# Working through mutations in a minibinder against ribonuclease VapC

The starting design is a 75-residue helical minibinder that lies against ribonuclease VapC from Rubripirellula lacrimiformis, making contact through its first and third helices.

Target sequence: MKEGLCVLFDTSALVAILSATDVHHADCIAELRKMVGPRVTTWPVITEAHYLLRREPKAQEKLLDIVSSRTVLAHALDASFLNWMKPFVNRYQDQEVQIADASLVWLAEKLKTNAVFTLDRRDFSTFQIHRGYASEAFAIIPELG

Starting binder: QKEDIKSAIDLTIYFFSMVVSGDGNDKEAIEAAFELMSALAEEIEEEGYEEDEEVERKVDMFFFAYEIIKKLRSQ

Folding the sequences together gives this model.
Amino acid sequence: MKEGLCVLFDTSALVAILSATDVHHADCIAELRKMVGPRVTTWPVITEAHYLLRREPKAQEKLLDIVSSRTVLAHALDASFLNWMKPFVNRYQDQEVQIADASLVWLAEKLKTNAVFTLDRRDFSTFQIHRGYASEAFAIIPELG
Amino acid sequence: QKEDIKSAIDLTIYFFSMVVSGDGNDKEAIEAAFELMSALAEEIEEEGYEEDEEVERKVDMFFFAYEIIKKLRSQ
Repeated sequence: MKEGLCVLFDTSALVAILSATDVHHADCIAELRKMVGPRVTTWPVITEAHYLLRREPKAQEKLLDIVSSRTVLAHALDASFLNWMKPFVNRYQDQEVQIADASLVWLAEKLKTNAVFTLDRRDFSTFQIHRGYASEAFAIIPELG
Repeated sequence: QKEDIKSAIDLTIYFFSMVVSGDGNDKEAIEAAFELMSALAEEIEEEGYEEDEEVERKVDMFFFAYEIIKKLRSQ
């Protein structure tokens, strides 16, 4: 995996690229074609995408295929995540933060990337990535024009 | 009670995410995850849960992860 060039994949982006009937499918496929570096996600995100695709078994199969083929890499959570998550959830307690979103913010801090592929611009525009004493906002893909 | 089941599922998804993303050869970790998930699966089936979209979503996520652990265990 190339350092500092990876893009984190959120649930909504995975659903959009895997479901041909998703209203954003074509736009998200176009964004995917532009991506050069590693594409990374977490298993909480994958389990959430699987649920959202529950009425499209073929799309669920493709989800498992892109993970097993390493087209999108499933990065491990580790022992640090649980202790990291407690203050994070408290900081954003007015948003009912889900484990999938939290795992991506944690991963952004761990991998030193701020790029996220998501259609949930509202949620990810509020999260801050901590860099020691400073913080950084997500660079959300696709960009608004 | 709903909050207890949601928290239990989240913790289980966390452990699953550590185990499944590892080498896949850690039989002890896989067996520990299986024992945890089997106990939670029995609790969910015995007690049930009210129709609540968030709980239904988390239960679906849990059983998907549980199926993956069962497959890894059988390898």

Binder helix 1 runs past target Trp43 and Pro44 to the Ala76–Asp78 loop and the hydrophobic Phe81 and Leu82. Helix 3 covers the target's helical stretch from Trp43 to Tyr51 and reaches its Gln98.

All structures and binding effects here are computed estimates, with no experimental test behind them. Each mutant is built on and compared with the best design so far, called the template, and mutations are always in the binder.

## 1. p.Asp60Tyr

Binder Asp60, in helix 3, rests against target Tyr51. Binding after p.Asp60Tyr is predicted to be stronger, so this mutant becomes the template. The tyrosine lies against target His50, Tyr51 and Arg54 and hydrogen-bonds to target Gln60. Both the wider contact and the removal of a carboxylate from an aromatic surface could help.

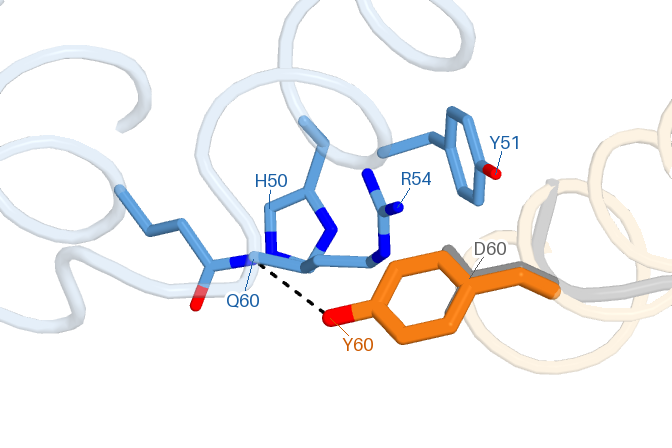
The p.Asp60Tyr site, with the old side chain gray, the new one orange, and target His50, Tyr51, Arg54 and Gln60 blue. Here and below, any dashes link polar atoms that lie close in one sampled model; the text follows the consensus of the predictions, so the two can differ.

## 2. p.Glu3Met + p.Tyr14Pro

In helix 1, Glu3 has no lasting target contact, while Tyr14 touches target Leu77, Phe81 and Leu82 and hydrogen-bonds to the Asp78 backbone. In the model, the pair renders the binder far less sticky toward the target. Met3 stays off the interface, Pro14 retains only Leu82, and neighboring contacts shift. Proline is the likelier culprit because it disrupts helices, though it is not tested alone.

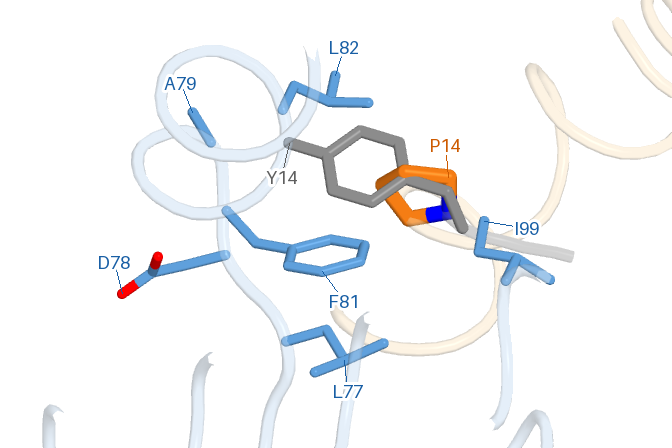
The p.Tyr14Pro site with target Leu77, Asp78, Phe81 and Leu82.

## 3. p.Ser17Gly

Ser17, in helix 1, sits against target Pro44 and Leu77. The predicted direction for binding with p.Ser17Gly is downward. Glycine makes a backbone-to-backbone hydrogen bond with Leu77, and binder Phe16 picks up target Thr47. Those gains apparently do not repay the lost side-chain packing and glycine's poor helix propensity.

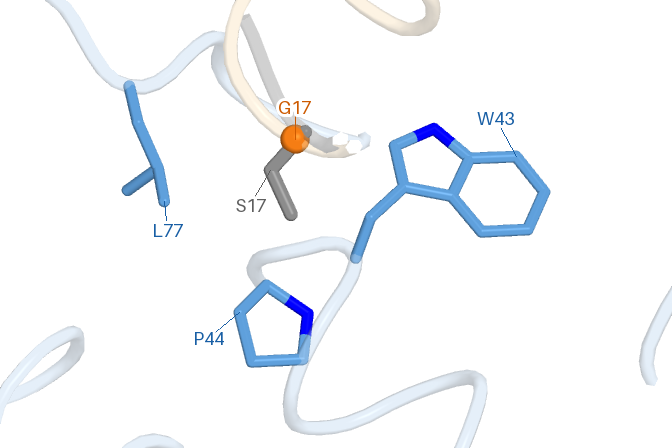
The p.Ser17Gly site with target Trp43, Pro44 and Leu77.

## 4. p.Phe16Leu

Phe16, in helix 1, packs against target Trp43. The computed consequence of p.Phe16Leu is greatly weakened binding. Leucine only grazes target Trp43 and Thr47. Helix 1 gains hydrogen bonds to the target backbone, but binder Ser17 and Met18 lose packing, suggesting that the phenyl ring helps seat the whole helix.

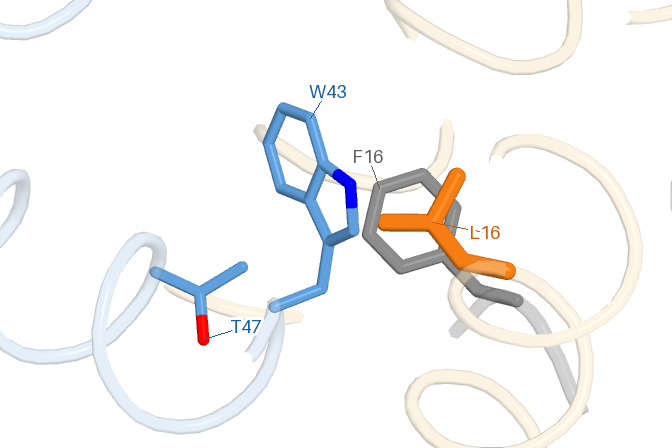
The p.Phe16Leu site with target Trp43 and Thr47.

## 5. p.Val20Ser

Val20, a turn along from Phe16, also contacts target Trp43. Binding after p.Val20Ser is expected to be weaker. Serine still touches the tryptophan and even hydrogen-bonds to it, but nonpolar coverage of the indole is probably worth more than that bond.

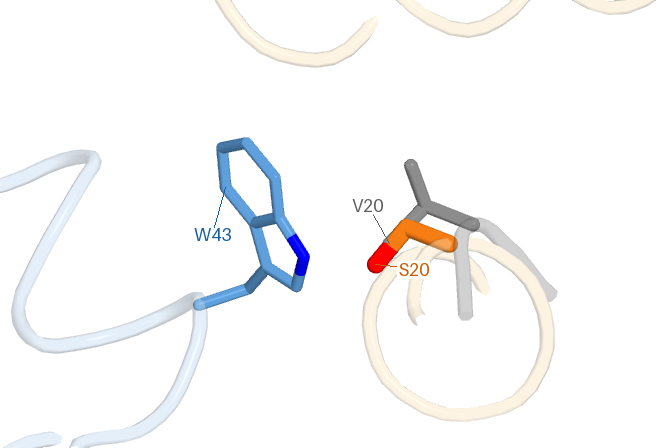
The p.Val20Ser site with target Trp43.

## 6. p.Phe16Gln

This mutant swaps the ring lying against target Trp43 for a flexible amide. As modeled, p.Phe16Gln makes the binder much less sticky. Glutamine hardly reaches the tryptophan and, like leucine, presumably cannot supply a broad aromatic face.

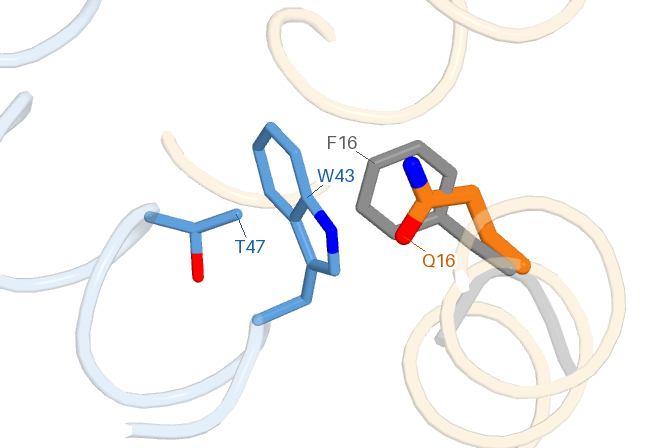
The p.Phe16Gln site with target Trp43 and Thr47.

## 7. p.Asp10Val + p.Arg57Val

In the template, Asp10 of helix 1 touches target Ile99. Arg57 of helix 3 forms a salt bridge with target Glu48, leans on Tyr51 and hydrogen-bonds to Gln98. Predicted binding for the pair heads sharply downward. Val10 merely brushes target Met85 and Ile99, and Val57 keeps only Tyr51. Losing arginine's polar contacts is a plausible cause, but either mutation could contribute.

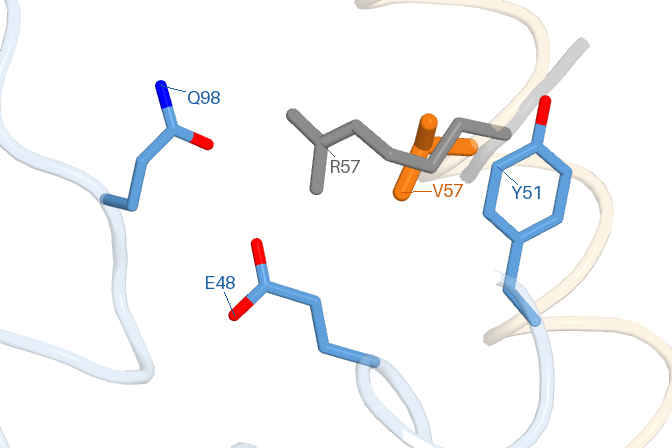
The p.Arg57Val site with target Glu48, Tyr51 and Gln98.

## 8. p.Ile13Arg

Ile13, in helix 1, nestles against target Pro44. The predicted consequence of p.Ile13Arg is severely weakened binding. The complex has no reliable placement, so new contacts cannot be read. A long, charged side chain is probably hard to accommodate in this nonpolar spot.

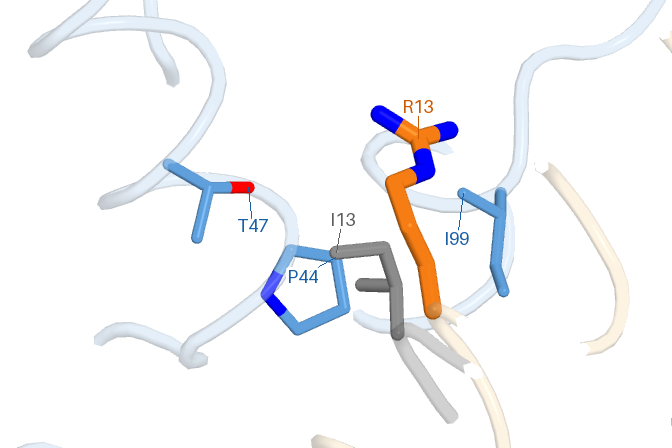
The p.Ile13Arg site with target Pro44, Thr47 and Ile99.

## 9. p.Tyr14Arg

Tyr14 covers target Leu77, Phe81 and Leu82 and bonds to the Asp78 backbone. Binding after p.Tyr14Arg is predicted to be far weaker. Again the binder's position is uncertain. The likely problem is a charge placed against a hydrophobic patch.

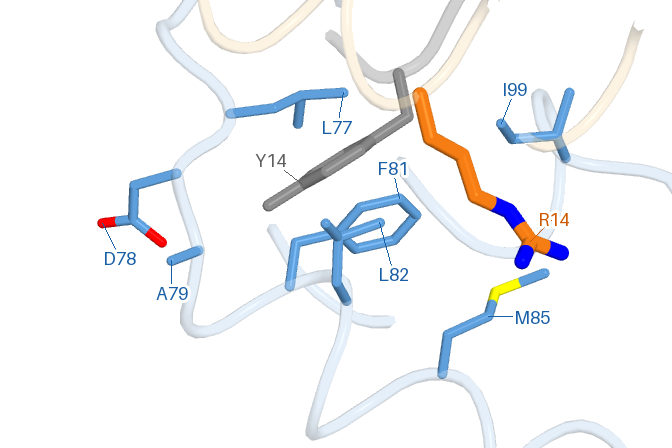
The p.Tyr14Arg site with target Leu77, Phe81, Leu82, Met85 and Ile99.

## 10. p.Tyr14Leu + p.Phe16Asp

Both rings change here: Tyr14 on the target's Phe81–Leu82 patch and Phe16 on its Trp43. Together, the mutations leave the modeled binder far less sticky, with no trustworthy docking arrangement. Since the other Phe16 replacements do badly alone, aspartate could explain this, and we learn little about leucine at 14.

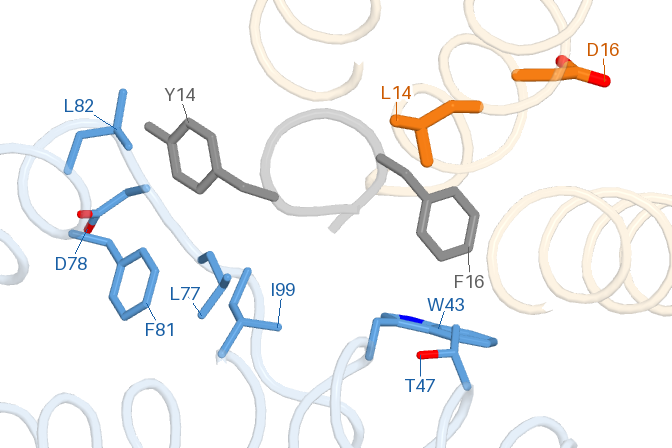
The p.Tyr14Leu + p.Phe16Asp mutant laid onto the template's pose, with target Trp43, Leu77, Phe81 and Leu82.

## 11. p.Tyr14Phe + p.Arg57Leu

This pair removes the hydroxyl from Tyr14, which bonds to the target's Asp78 backbone, and replaces Arg57, the partner of target Glu48, Tyr51 and Gln98. The expected direction for binding is steeply downward. Phe14 stays on the same patch and Leu57 touches Glu48 and Tyr51, but neither keeps its polar bonds. Binder Ser17 and Met18 also lose some packing. Both mutants lacking Arg57 fare badly, which implicates it without isolating it.

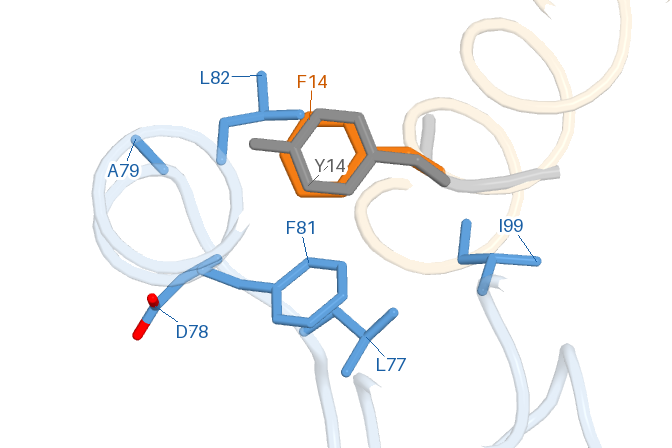
The p.Tyr14Phe site with target Leu77, Asp78, Phe81 and Leu82.

## 12. p.Lys58Gln

Lys58, in helix 3, hydrogen-bonds to target Gln98. The modeled consequence of p.Lys58Gln is weakened binding. Glutamine makes only glancing contact, probably because it is too short to hold the bond.

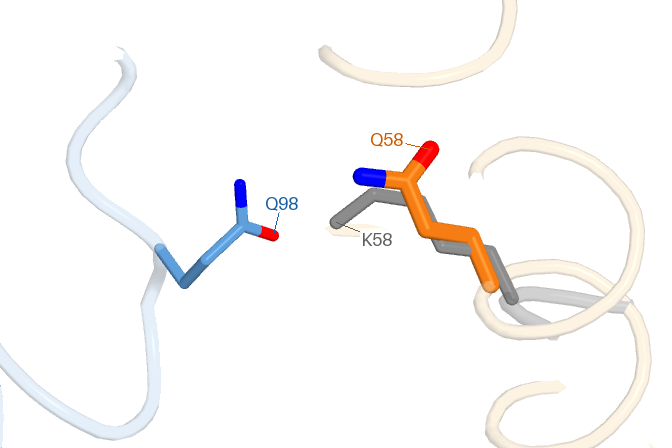
The p.Lys58Gln site with target Gln98.

## 13. p.Tyr14Met + p.Phe16Leu

Tyr14, on target Leu77, Phe81 and Leu82, and Phe16, on target Trp43, both become nonaromatic. Binding afterward is computed to be much weaker. Met14 contacts target Phe81, Leu82 and Ile99, while Leu16 scarcely meets Trp43. Because p.Phe16Leu alone causes a large drop, methionine need not be at fault.

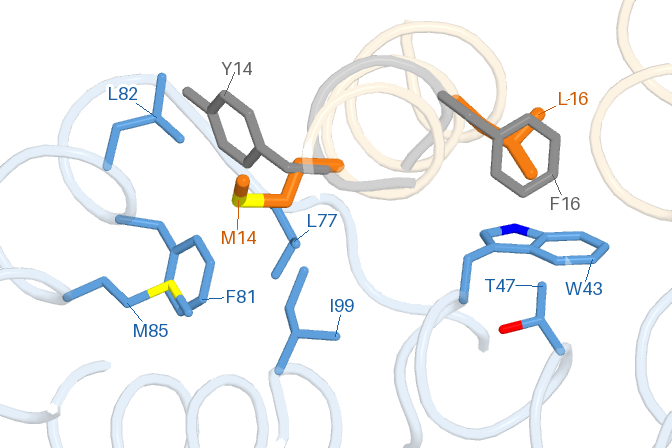
The p.Tyr14Met + p.Phe16Leu sites with target Trp43, Phe81, Leu82 and Ile99.

## 14. p.Phe64Ile

In the template, Phe64 of helix 3 lies among target Trp43, Thr47, His50 and Leu64. The prediction is that p.Phe64Ile renders the binder far less sticky. No dependable binding geometry emerges. A shorter, branched side chain probably cannot span the space that the ring fills.

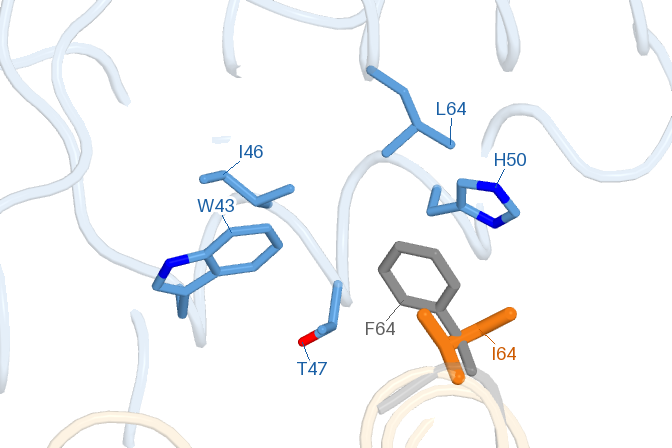
The p.Phe64Ile site with target Trp43, Thr47, His50 and Leu64.

## 15. p.Phe64Tyr

The same ring, among target Trp43, Thr47, His50 and Leu64, now gains a hydroxyl. Predicted binding moves in no clear direction, and the template stays. Tyrosine keeps Thr47 and His50 but loses the others, while binder Ile13 gains target Ile99. An aromatic ring seems to be what matters here.

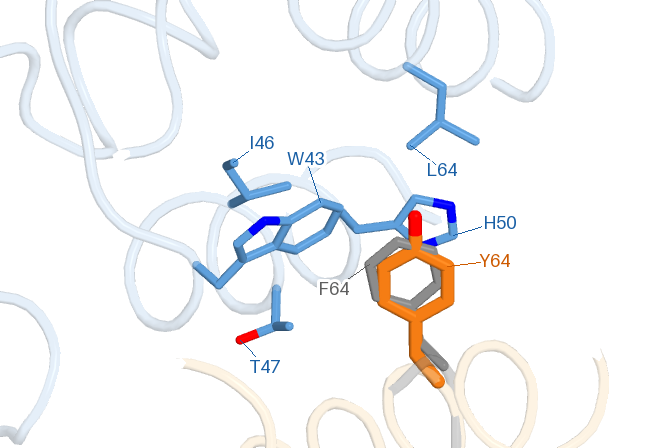
The p.Phe64Tyr site with target Trp43, Thr47, His50 and Leu64.

## 16. p.Val20Ile + p.Tyr60Ala

Binder Val20 touches target Trp43, and binder Tyr60 engages target His50, Tyr51, Arg54 and Gln60. The expected consequence of this pair is roughly preserved binding, so the template is unchanged. Ile20 stays on Trp43, while Ala60 retains just Tyr51. Either isoleucine offsets the lost tyrosine, or much of the first mutant's gain comes from removing aspartate. This pair cannot distinguish the two.

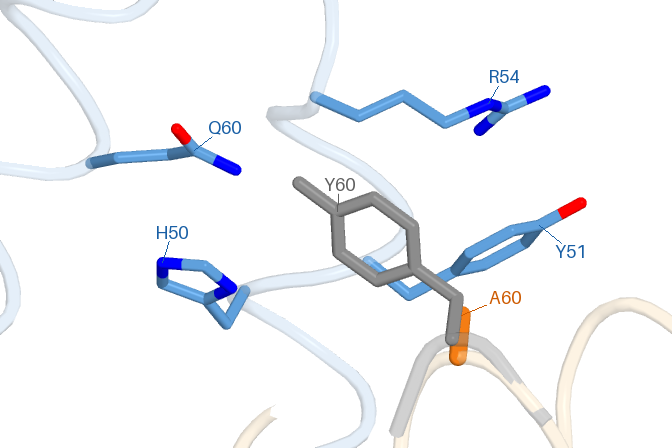
The p.Tyr60Ala site with target His50, Tyr51, Arg54 and Gln60.

## 17. p.Phe16Ile

Phe16, against target Trp43, is exchanged for a beta-branched hydrophobe. Binding after p.Phe16Ile is predicted to be far weaker. Isoleucine holds no consistent target contact, and binder Ser17, Met18 and Phe64 each lose some packing. As with leucine, hydrophobicity without the ring's reach and shape appears insufficient.

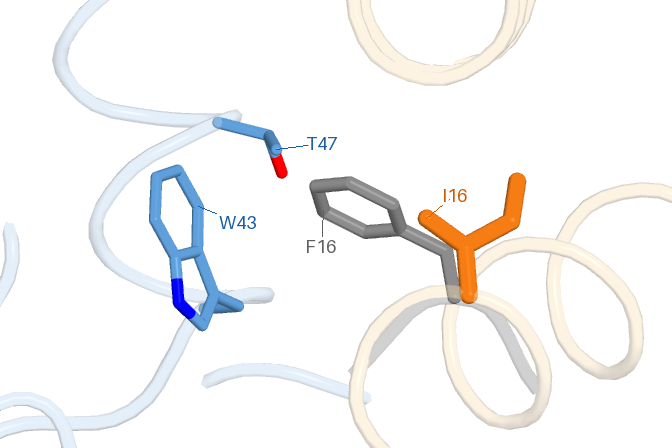
The p.Phe16Ile site with target Trp43 and Thr47.

## 18. p.Tyr14Ile + p.Met61Gln

Tyr14 contacts target Leu77, Asp78, Phe81 and Leu82, and Met61 of helix 3 lies on target Thr47 and Glu48. In the model, the pair renders the binder stickier, and this mutant becomes the template.

Ile14 gives up the loop contacts, keeps Phe81 and Leu82, and adds target Met85 and Ile99. Binder Ile13 also reaches Ile99. Gln61 preserves methionine's packing and adds a hydrogen bond to Thr47. A better hydrophobic fit and an amide suited to polar neighbors are both plausible reasons, but neither mutation is tested alone.

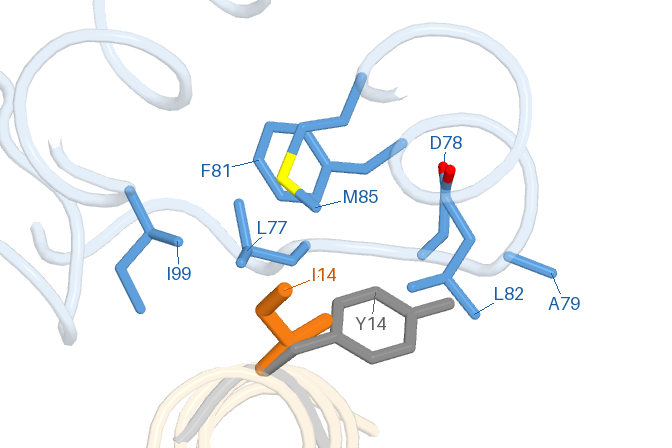
The p.Tyr14Ile site with target Leu77, Phe81, Leu82, Met85 and Ile99.

## 19. p.Val55Leu

Val55, in helix 3, has no persistent contact with the target. Computed binding with p.Val55Leu shows essentially no shift, and the template stays. Leucine also remains off the interface, which probably explains the indifference.

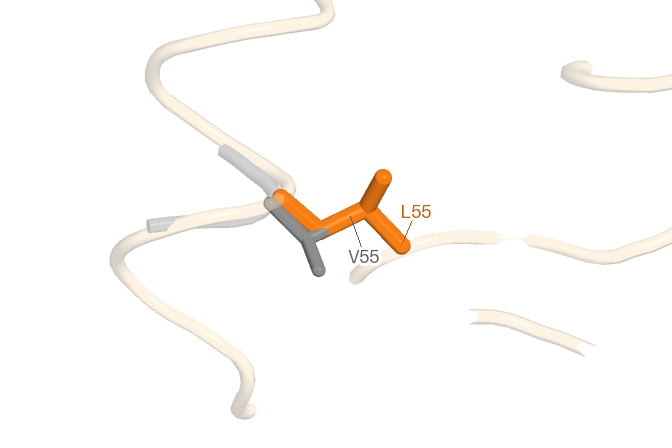
The p.Val55Leu site, with no target residue close enough to draw.

## The best design

The best design is mutant 18, carrying p.Tyr14Ile + p.Asp60Tyr + p.Met61Gln. It is predicted to bind far better than the starting design, with a confidently modeled interface.

Final binder: QKEDIKSAIDLTIIFFSMVVSGDGNDKEAIEAAFELMSALAEEIEEEGYEEDEEVERKVYQFFFAYEIIKKLRSQ

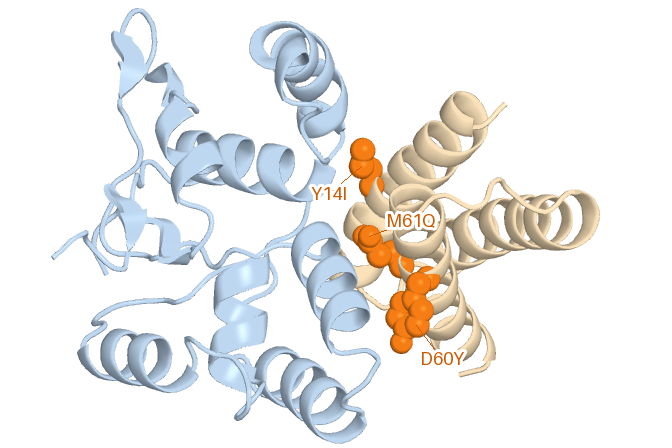
The final complex, with the target pale blue, the binder pale orange and the side chains that differ from the start as orange spheres.

## What this target wants

The predictions favor aromatic rings at binder positions 16 and 64, around target Trp43 and Thr47. Only phenylalanine holds up among the residues tried at 16, while 64 also accepts tyrosine. Nonpolar side chains are favored at 20, against Trp43, and at 13 and 14, against the target's Pro44, Phe81, Leu82, Met85 and Ile99. Serine beats glycine at 17.

On helix 3, the models favor long, positively charged donors near target Gln98: lysine at 58 and, less certainly, arginine at 57, which keeps that hydrogen bond in the final design, though not its salt bridge. Tyrosine beats aspartate at 60 but may not be essential. Glutamine at 61, bonded to target Thr47, has support only alongside isoleucine at 14.

The predictions argue against arginine at 13 or 14, probably proline within helix 1, and trading nonpolar coverage of target Trp43 for a hydrogen bond.